A nanobody against a DUF6630 family protein

A phenylalanine on a β-strand, surrounded by other hydrophobic side chains, marked the site studied here on the DUF6630 family protein of Riemerella anatipestifer. The sequence used may be one domain of that protein. All structures and binding outcomes below were computed, and none was measured.

Target: MHNGLTFNSDWKVDYDDLSQFISEEIQQEFTIKDKEMWQIAEKIEKESDFTMLNIDTQMDSYSLFICEKSEKERILEIARKLDFPIEAHF

Starting nanobody: QVQLVESGGGLVRTGGSLRLSCAASGSNADIIYAKWYRQAPGLQREWIATIRSSGRTDYASSVEGRFTGSRENEETVYLYLNNLEPEDTAVYYCEVFILSTLRFYWGQGTQVTVSS

The predicted pose of the binder on its target:
């Protein structure tokens, strides 16, 4: 069970934990089929009203969060303006 | 600087109601997502509700039907606690994602105590 708005992991991701995080955030069962993060994010977008973004920690690690697709462009635009490292394809 | 303040807790009898408030202060605060959690002494923190920018709200099964989350505006969200039971006694926290800073913030918590 996660305790917060982000999923944080080093490069050795526990995909069962990630799948649970995603399922809880989108409130529907989500199964990870392909273990590439961009494929996981793409599947989230295809199967729900949500997307997954990464905050680049500048380390071999992930800080992932789920937001509604309708907010994605606003978040990315503000990230560019603030030079804040949010990634949509990672 | 953004600060997040939970309020509205207190002492209430079984069956009573409270309204908790989670308010962001600071220039251009804009809550995109809010989650409510609670933590009783000696127990792990428990997620109880998520309030999204769209107004969509999701609940843990332990509180569904009794608690209602709502958004007042970009800076404030509420959690309405109804039909309270002694087992709801805890410190209640909110965690928010603020659009203008792209940061996640936690409040200091507000105590809810339900007497039998």
């Amino acid at each position: 069970m996660h305790n917060g708005l982000t999923f944080n992991s080093d490069w050795k991701v526990d995909y069962d934990d990630l799948s649970q995080f995603i399922s809880e955030e989108i409130q529907q069962e989500f199964t990870i089929k392909d273990k590439e993060m961009w494929q996981i994010a793409e599947k989230i977008e295809k199967e729900s009203d949500f997307t997954m973004l990464n905050i680049d920690t500048q380390m071999d690690s992930y800080s992932l969060f789920i937001c509604e697709k309708s907010e994605k462009e606003r978040i990315l635009e503000i990230a560019r303006k603030l030079d804040f490292p949010i990634e949509a394809h990672f | 600087q953004v600060q997040l303040v939970e309020s509205g807790g207190g002492l209430v009898r079984t069956g009573g109601s409270l309204r908790l408030s989670c308010a962001a202060s600071g220039s251009n605060a804009d809550i995109i997502y809010a989650k409510w959690y609670r933590q009783a002494p000696g127990l792990q923190r428990e997620w109880i509700a998520t309030i999204r920018s769209s107004g969509r709200t999701d609940y843990a099964s332990s509180v569904e039907g009794r608690f209602t989350g709502s958004r007042e505006n970009e800076e404030t969200v509420y959690l309405y606690l109804n039909n309270l039971e002694p087992e709801d006694t805890a410190v209640y926290y909110c965690e928010v994602f603020i659009l203008s800073t792209l940061r996640f913030y936690w409040g200091q918590g507000t105590q809810v105590t339900v007497s039998s």

Numbering runs sequentially along each chain and does not follow an antibody scheme. The phenylalanine, target Phe65, lay under binder Phe97 and Phe104. Elsewhere in CDR3, binder Leu99 and Leu102 covered the target helix bearing Ile75 and Ile78, while CDR2 met target Phe50, Glu68 and Glu71. All mutations were in the binder. Each variant was made from, and compared with, the best design so far, called the reference.

1. The variant combining p.Arg52Tyr, p.Ser54Gly and p.Leu102Asn was predicted to bind worse than the starting design, which remained the reference. No reliable pose emerged. In CDR2, Arg52 had hydrogen-bonded to the backbone of target Glu25, and Ser54 to target Glu68. In CDR3, Leu102 had rested against target Ile78, Ala79, Leu82, Phe84 and Ile86. A polar amide seemed ill suited to that oily patch, although any of the mutations could have contributed.

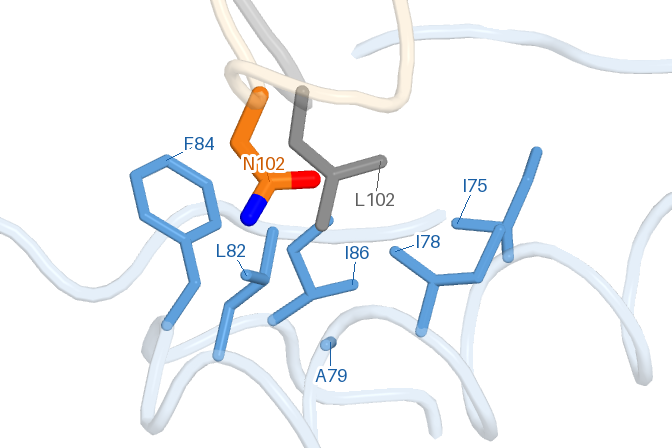
Binder p.Leu102Asn is overlaid on the reference pose near target Ile78, Leu82, Phe84 and Ile86, with the old side chain gray, the new one orange and target residues blue. Dashes in these pictures mark polar contacts in a single prediction; the discussion ignores those that don't recur across predictions.

2. Predicted binding was weaker with p.Asp30Tyr, p.Ser53Arg and p.Phe104Trp, and the variant was dropped. Its placement was uncertain. Tyrosine could not keep the salt bridge from CDR1 Asp30 to target Arg74. Arginine put a long side chain where Ser53 had hydrogen-bonded to target Glu68 and Glu71, and tryptophan enlarged a ring lying on target Leu5, Thr6 and Phe65. Crowding was a plausible, untested explanation.

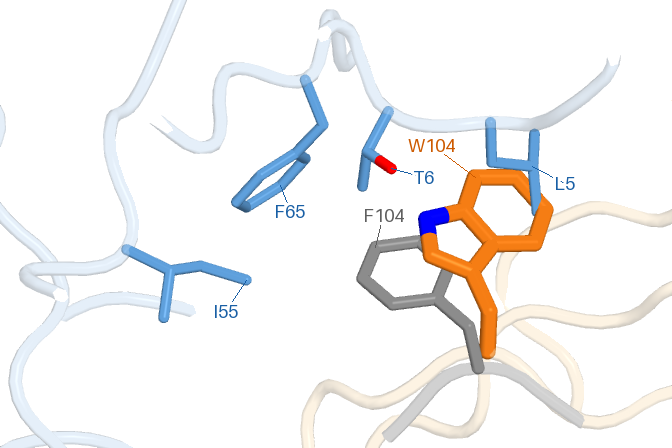
Binder p.Phe104Trp is overlaid on the reference pose beside target Leu5, Thr6, Ile55 and Phe65.

3. Together, p.Ser53Gly, p.Phe97Tyr and p.Phe104Tyr weakened predicted binding, so the reference stood. The complex could not be modelled with confidence. Glycine removed the hydroxyl that Ser53 had offered to the target glutamates, while each tyrosine added one to a ring touching target Phe65. Burying hydroxyls without partners may have been costly, but the effects were not separated.

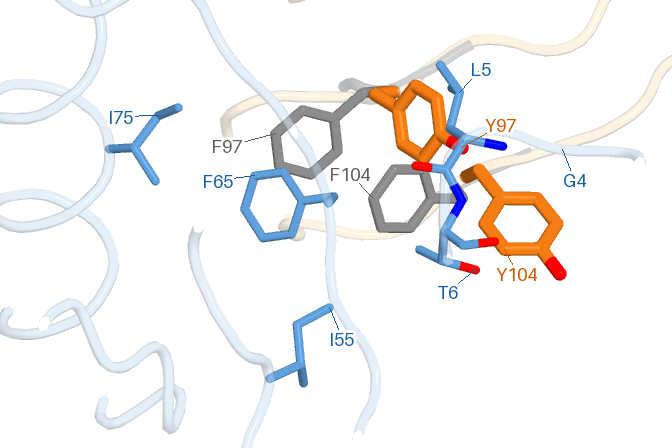
Binder p.Phe97Tyr and p.Phe104Tyr are overlaid on the reference pose near target Leu5, Phe65 and Ile75.

4. With p.Leu99Tyr alone, predicted binding was much stronger, and this variant became the reference. Leu99 had lain along target Arg74, Ile75 and Ile78. Tyr99 kept the packing against Arg74 and Ile78 and added a hydrogen bond to target Glu71. A ring with a polar tip probably suited this border between hydrophobic and charged parts of the helix. The gain came despite the loss of the binder's Asp30 salt bridge to Arg74 and its Ser53 hydrogen bond to Glu71.

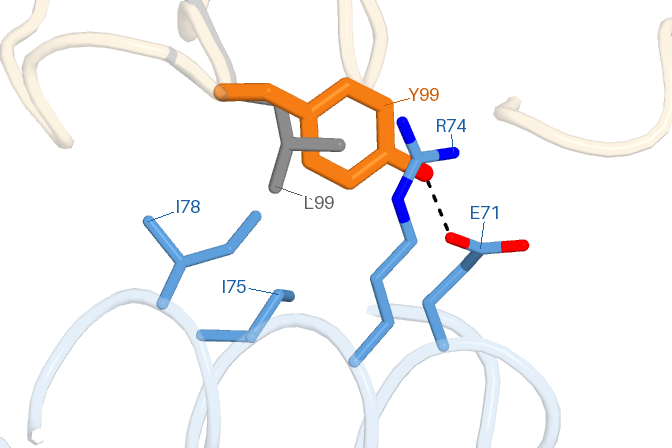
Binder p.Leu99Tyr is shown with target Glu71, Arg74, Ile75 and Ile78.

5. The variant carrying p.Arg52Trp, p.Tyr59Gln and p.Leu102Val was predicted to bind better and took over as the reference. Trp52 gave up the backbone hydrogen bond to target Glu25, but kept contact with Phe50 and Glu68 and reached Ile66, perhaps helped by its broad ring. Val102 preserved most of its hydrophobic contacts, losing target Leu82. In CDR2, Gln59 only grazed target Gln27, where tyrosine had made no lasting contact. Binder Phe97 also gained target Ile75. No single mutation could be credited.

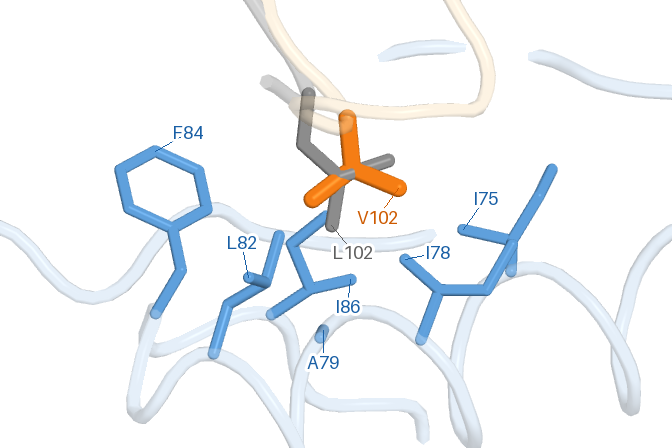
Binder p.Leu102Val is shown with target Ile78, Ala79, Leu82, Phe84 and Ile86.

6. Combining p.Ile32Leu, p.Ser54Lys and p.Tyr99Leu strengthened predicted binding, and all three were carried forward. In CDR1, Leu32 touched target Glu71 as well as Ile75. Lys54 exchanged serine's hydrogen bonds to target Glu68 for a salt bridge with Glu71, despite the like charge of nearby Arg74. Leu99 lost tyrosine's hydrogen bonds to Glu71 and Arg74 but regained Ile75. Binder Tyr33 left target Leu5 and Ile66 and hydrogen-bonded to Glu68. Lys54 may have taken over as the partner of Glu71, making tyrosine dispensable at 99, though the reversal was not tested alone.

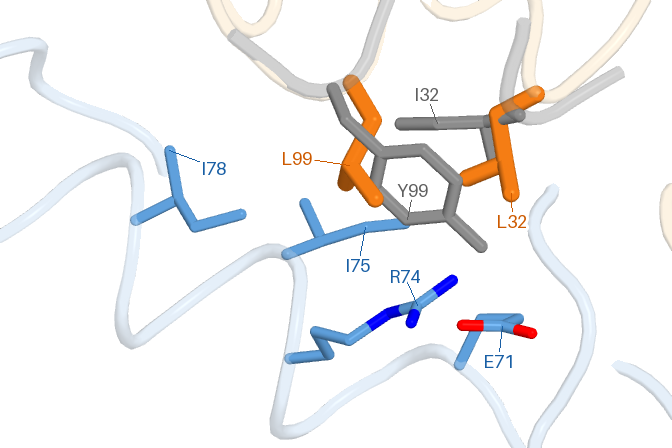
Binder p.Tyr99Leu and p.Ile32Leu are shown with target Glu71, Arg74, Ile75 and Ile78.

7. Predicted binding was much weaker after p.Arg56Phe, p.Asp58Glu and p.Phe97Trp, which were discarded. No dependable pose was found. In CDR2, Arg56 had lain against target Phe50 and hydrogen-bonded to the backbone of Ile26, a bond a phenyl ring cannot make. Asp58 had touched target Gln27, and glutamate kept its charge. Tryptophan may have been too large for the place Phe97 occupied against target Phe65 and Ile75.

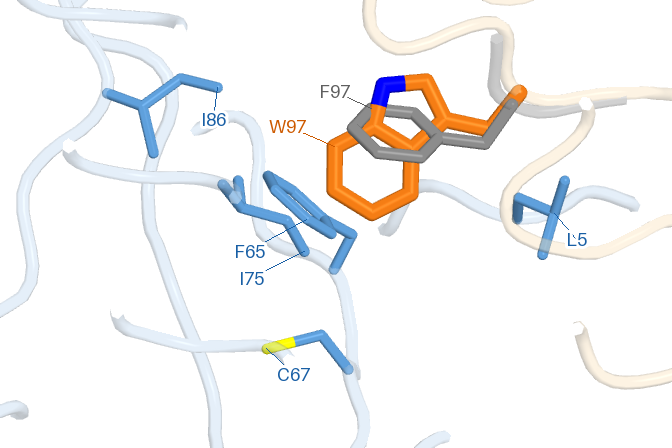
Binder p.Phe97Trp is overlaid on the reference pose near target Leu5, Phe65, Cys67, Ile75 and Ile86.

8. The variant with p.Tyr33Phe, p.Phe97Glu and p.Leu99Ile was predicted to bind far worse and was set aside. Its pose was unresolved. Phe33 lacked the hydroxyl for hydrogen bonding to target Glu68, and Ile99 changed the branching of a side chain lying along the target helix. The likeliest problem, by inference, was the charge of Glu97 where a ring had covered target Phe65 and Ile75.

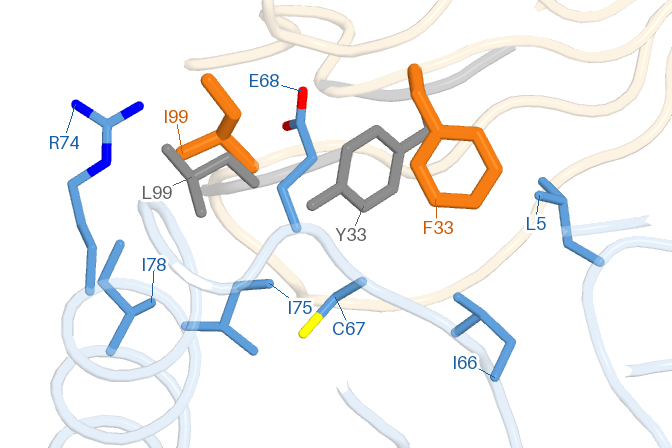
Binder p.Tyr33Phe and p.Leu99Ile are overlaid on the reference pose near target Cys67, Glu68, Arg74, Ile75 and Ile78.

9. Introducing p.Arg56Lys, p.Phe97Trp and p.Leu99Thr made predicted binding much weaker, leaving the reference unchanged. The binder again had no trustworthy placement. Lysine kept the charge of Arg56, while threonine offered less nonpolar surface to target Ile75 and Ile78 than leucine had. Sharing Trp97 with variant 7 strengthened the suspicion of crowding at target Phe65 without proving it.

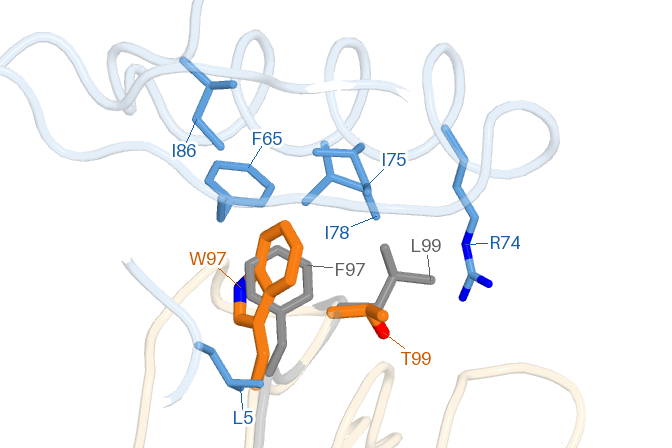
Binder p.Phe97Trp and p.Leu99Thr are shown with target Phe65, Arg74, Ile75 and Ile78.

10. On its own, p.Phe97Asp gave far weaker predicted binding and was not kept. No convincing complex was obtained. Aspartate replaced the ring against target Phe65 and Ile75 with a short, charged group, probably losing packing while requiring a carboxylate to shed water on a nonpolar surface. This supported the reading of Glu97 in variant 8.

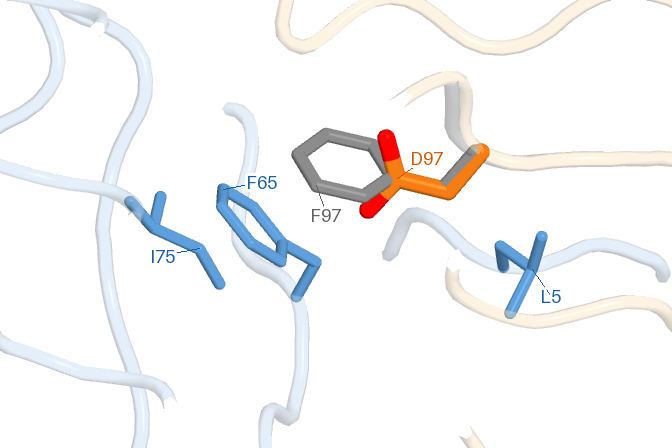
Binder p.Phe97Asp is overlaid on the reference pose beside target Leu5, Phe65 and Ile75.

11. The single mutation p.Tyr33Asp was predicted to bind much worse, and the reference was retained. The variant's position on the target was uncertain. Tyr33 had rested on target Cys67 and Glu68, hydrogen-bonding to both the backbone and side chain of the latter. Aspartate was probably too short to fill this space, and would have set a negative charge beside Glu68.

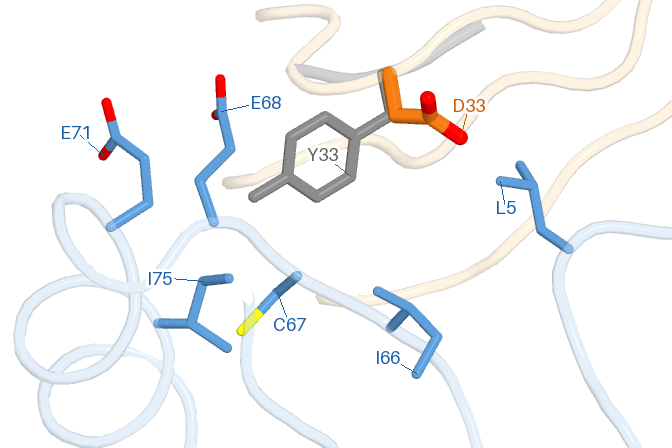
Binder p.Tyr33Asp is overlaid on the reference pose near target Cys67, Glu68 and Glu71.

12. With p.Tyr33Glu, predicted binding was far weaker, and the mutation was rejected. The binder adopted a different pose, in which Glu33 formed a salt bridge with target Arg74 and touched Ile78, away from Cys67 and Glu68. The new ion pair evidently did not compensate for leaving the earlier arrangement. Both acids therefore appeared mismatched to the site Tyr33 had occupied.

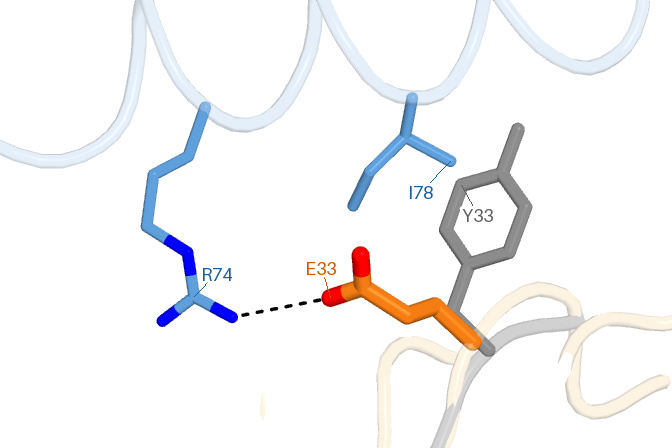
Binder p.Tyr33Glu is shown beside target Arg74 and Ile78, with the earlier binder overlaid on the new pose.

13. The p.Trp52Leu variant was predicted to bind much worse and went no further. It yielded no reliable pose. Trp52 had spanned target Phe50 and Glu68, as arginine had before it, and leucine may have lacked the reach or flat surface to do so. Hydrophobicity alone was apparently insufficient here.

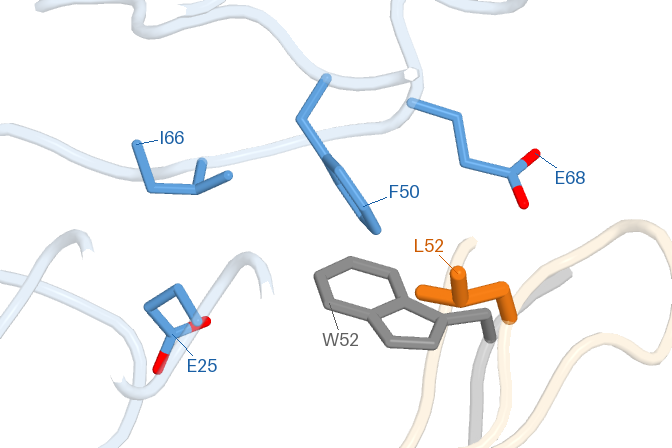
Binder p.Trp52Leu is shown with target Glu25, Phe50, Ile66 and Glu68.

14. Predicted binding became much weaker with p.Leu32Ala, p.Ser53Lys and p.Phe104Ile, so none was adopted. The pose could not be established. Alanine shortened a side chain that had reached target Glu71 and Ile75, and isoleucine replaced the ring lying on target Leu5, Thr6, Ile55 and Phe65. Lysine complemented the charge of target Glu68 but may not have reproduced serine's close hydrogen bonding. The individual costs remained unknown.

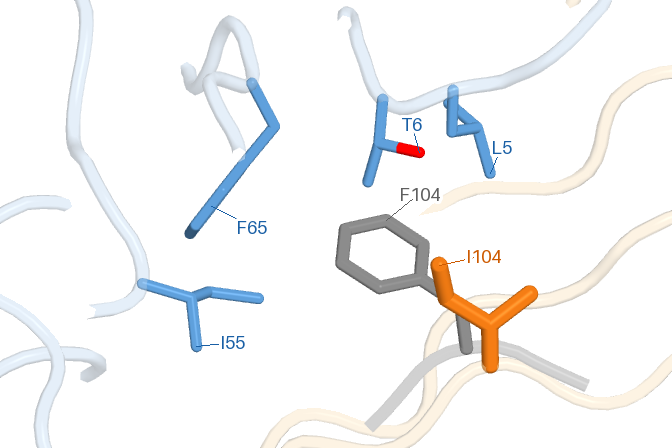
Binder p.Phe104Ile is overlaid on the reference pose beside target Leu5, Thr6, Ile55 and Phe65.

15. The variant combining p.Tyr33Met, p.Arg56Lys and p.Asp58Tyr was predicted to bind about as well as the reference, which was kept. Met33 lost the hydrogen bonds to target Glu68 but packed against Phe65 and Cys67. Lys56 traded target Ile26 and Phe50 for a salt bridge with Asp49, while Tyr58 touched Ile26 as well as Gln27. Binder Asp30, Trp52 and Ser53 regained target Arg74, Ile66 and Glu71, respectively. Gains and losses may have balanced, and the hydrogen bonds of Tyr33 were dispensable in this combination.

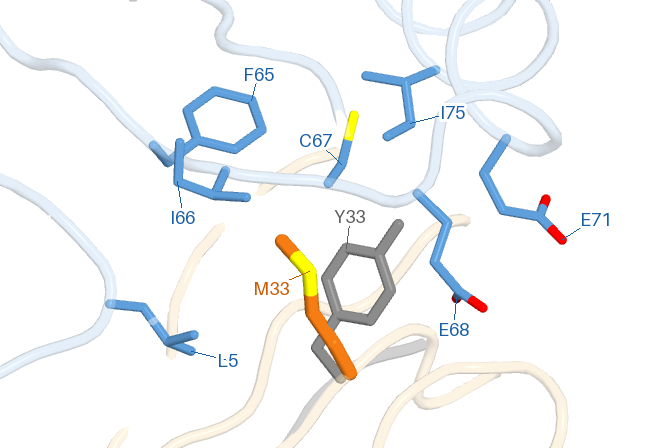
Binder p.Tyr33Met is shown with target Phe65, Cys67 and Glu68.

16. With p.Leu32Gln, p.Tyr33Leu and p.Leu99Asp, the binder was predicted to bind far worse, and the reference held. No credible pose was produced. Gln32 and Asp99 replaced leucines that had both touched target Ile75 with polar groups, plausibly undermining the packing on that helix. Leu33 could not hydrogen-bond to target Glu68 through its side chain, but neither could Met33, so that loss alone was an unlikely explanation.

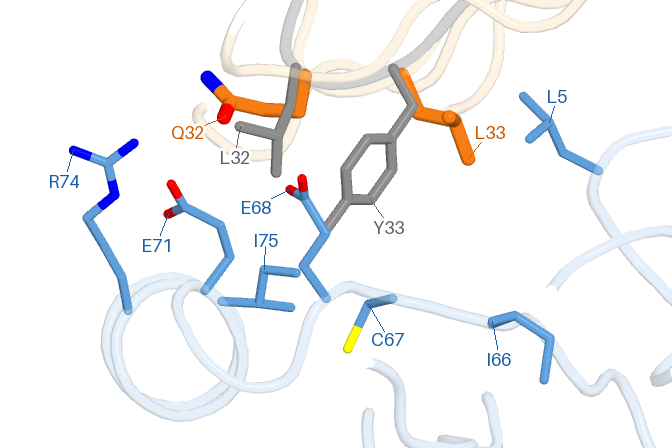
Binder p.Tyr33Leu and p.Leu32Gln are overlaid on the reference pose near target Cys67, Glu68, Glu71 and Ile75.

The best design overall was variant 6, carrying p.Ile32Leu, p.Arg52Trp, p.Ser54Lys, p.Tyr59Gln and p.Leu102Val relative to the start. It was predicted to bind far better than the starting nanobody, with a confidently modelled interface.

Final nanobody: QVQLVESGGGLVRTGGSLRLSCAASGSNADILYAKWYRQAPGLQREWIATIWSKGRTDQASSVEGRFTGSRENEETVYLYLNNLEPEDTAVYYCEVFILSTVRFYWGQGTQVTVSS

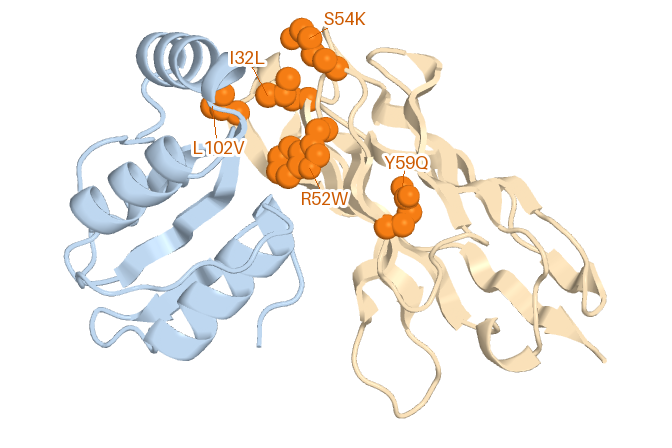
The whole final complex is shown with the target pale blue, the binder pale orange and the side chains that differ from the start as orange spheres.

The predictions favored a hydrophobic CDR3, with phenylalanines at binder positions 97 and 104 over target Phe65, and leucine or valine at 102 against target Ile78, Phe84 and Ile86. On the helix, they favored a partner for target Glu71: either Tyr99, or Lys54 accompanied by Leu32 and Leu99. Binder position 52 suited a large side chain spanning target Phe50 and Glu68, with tryptophan in the best design. Position 33 suited a sizeable uncharged residue against target Cys67, either tyrosine or, in one combination, methionine. Binder Lys35, Tyr37 and Glu95 hydrogen-bonded to the backbone of target Gly4 and Leu5 in both the starting and final models, but were never varied.

The clearest things to avoid, each isolated by a single mutation, were aspartate at binder position 97, either acid at 33 and leucine at 52. Replacing Ser53 or Phe104, enlarging Phe97, or putting small polar residues at 99 or 102 also accompanied weaker predicted binding, though only alongside other mutations.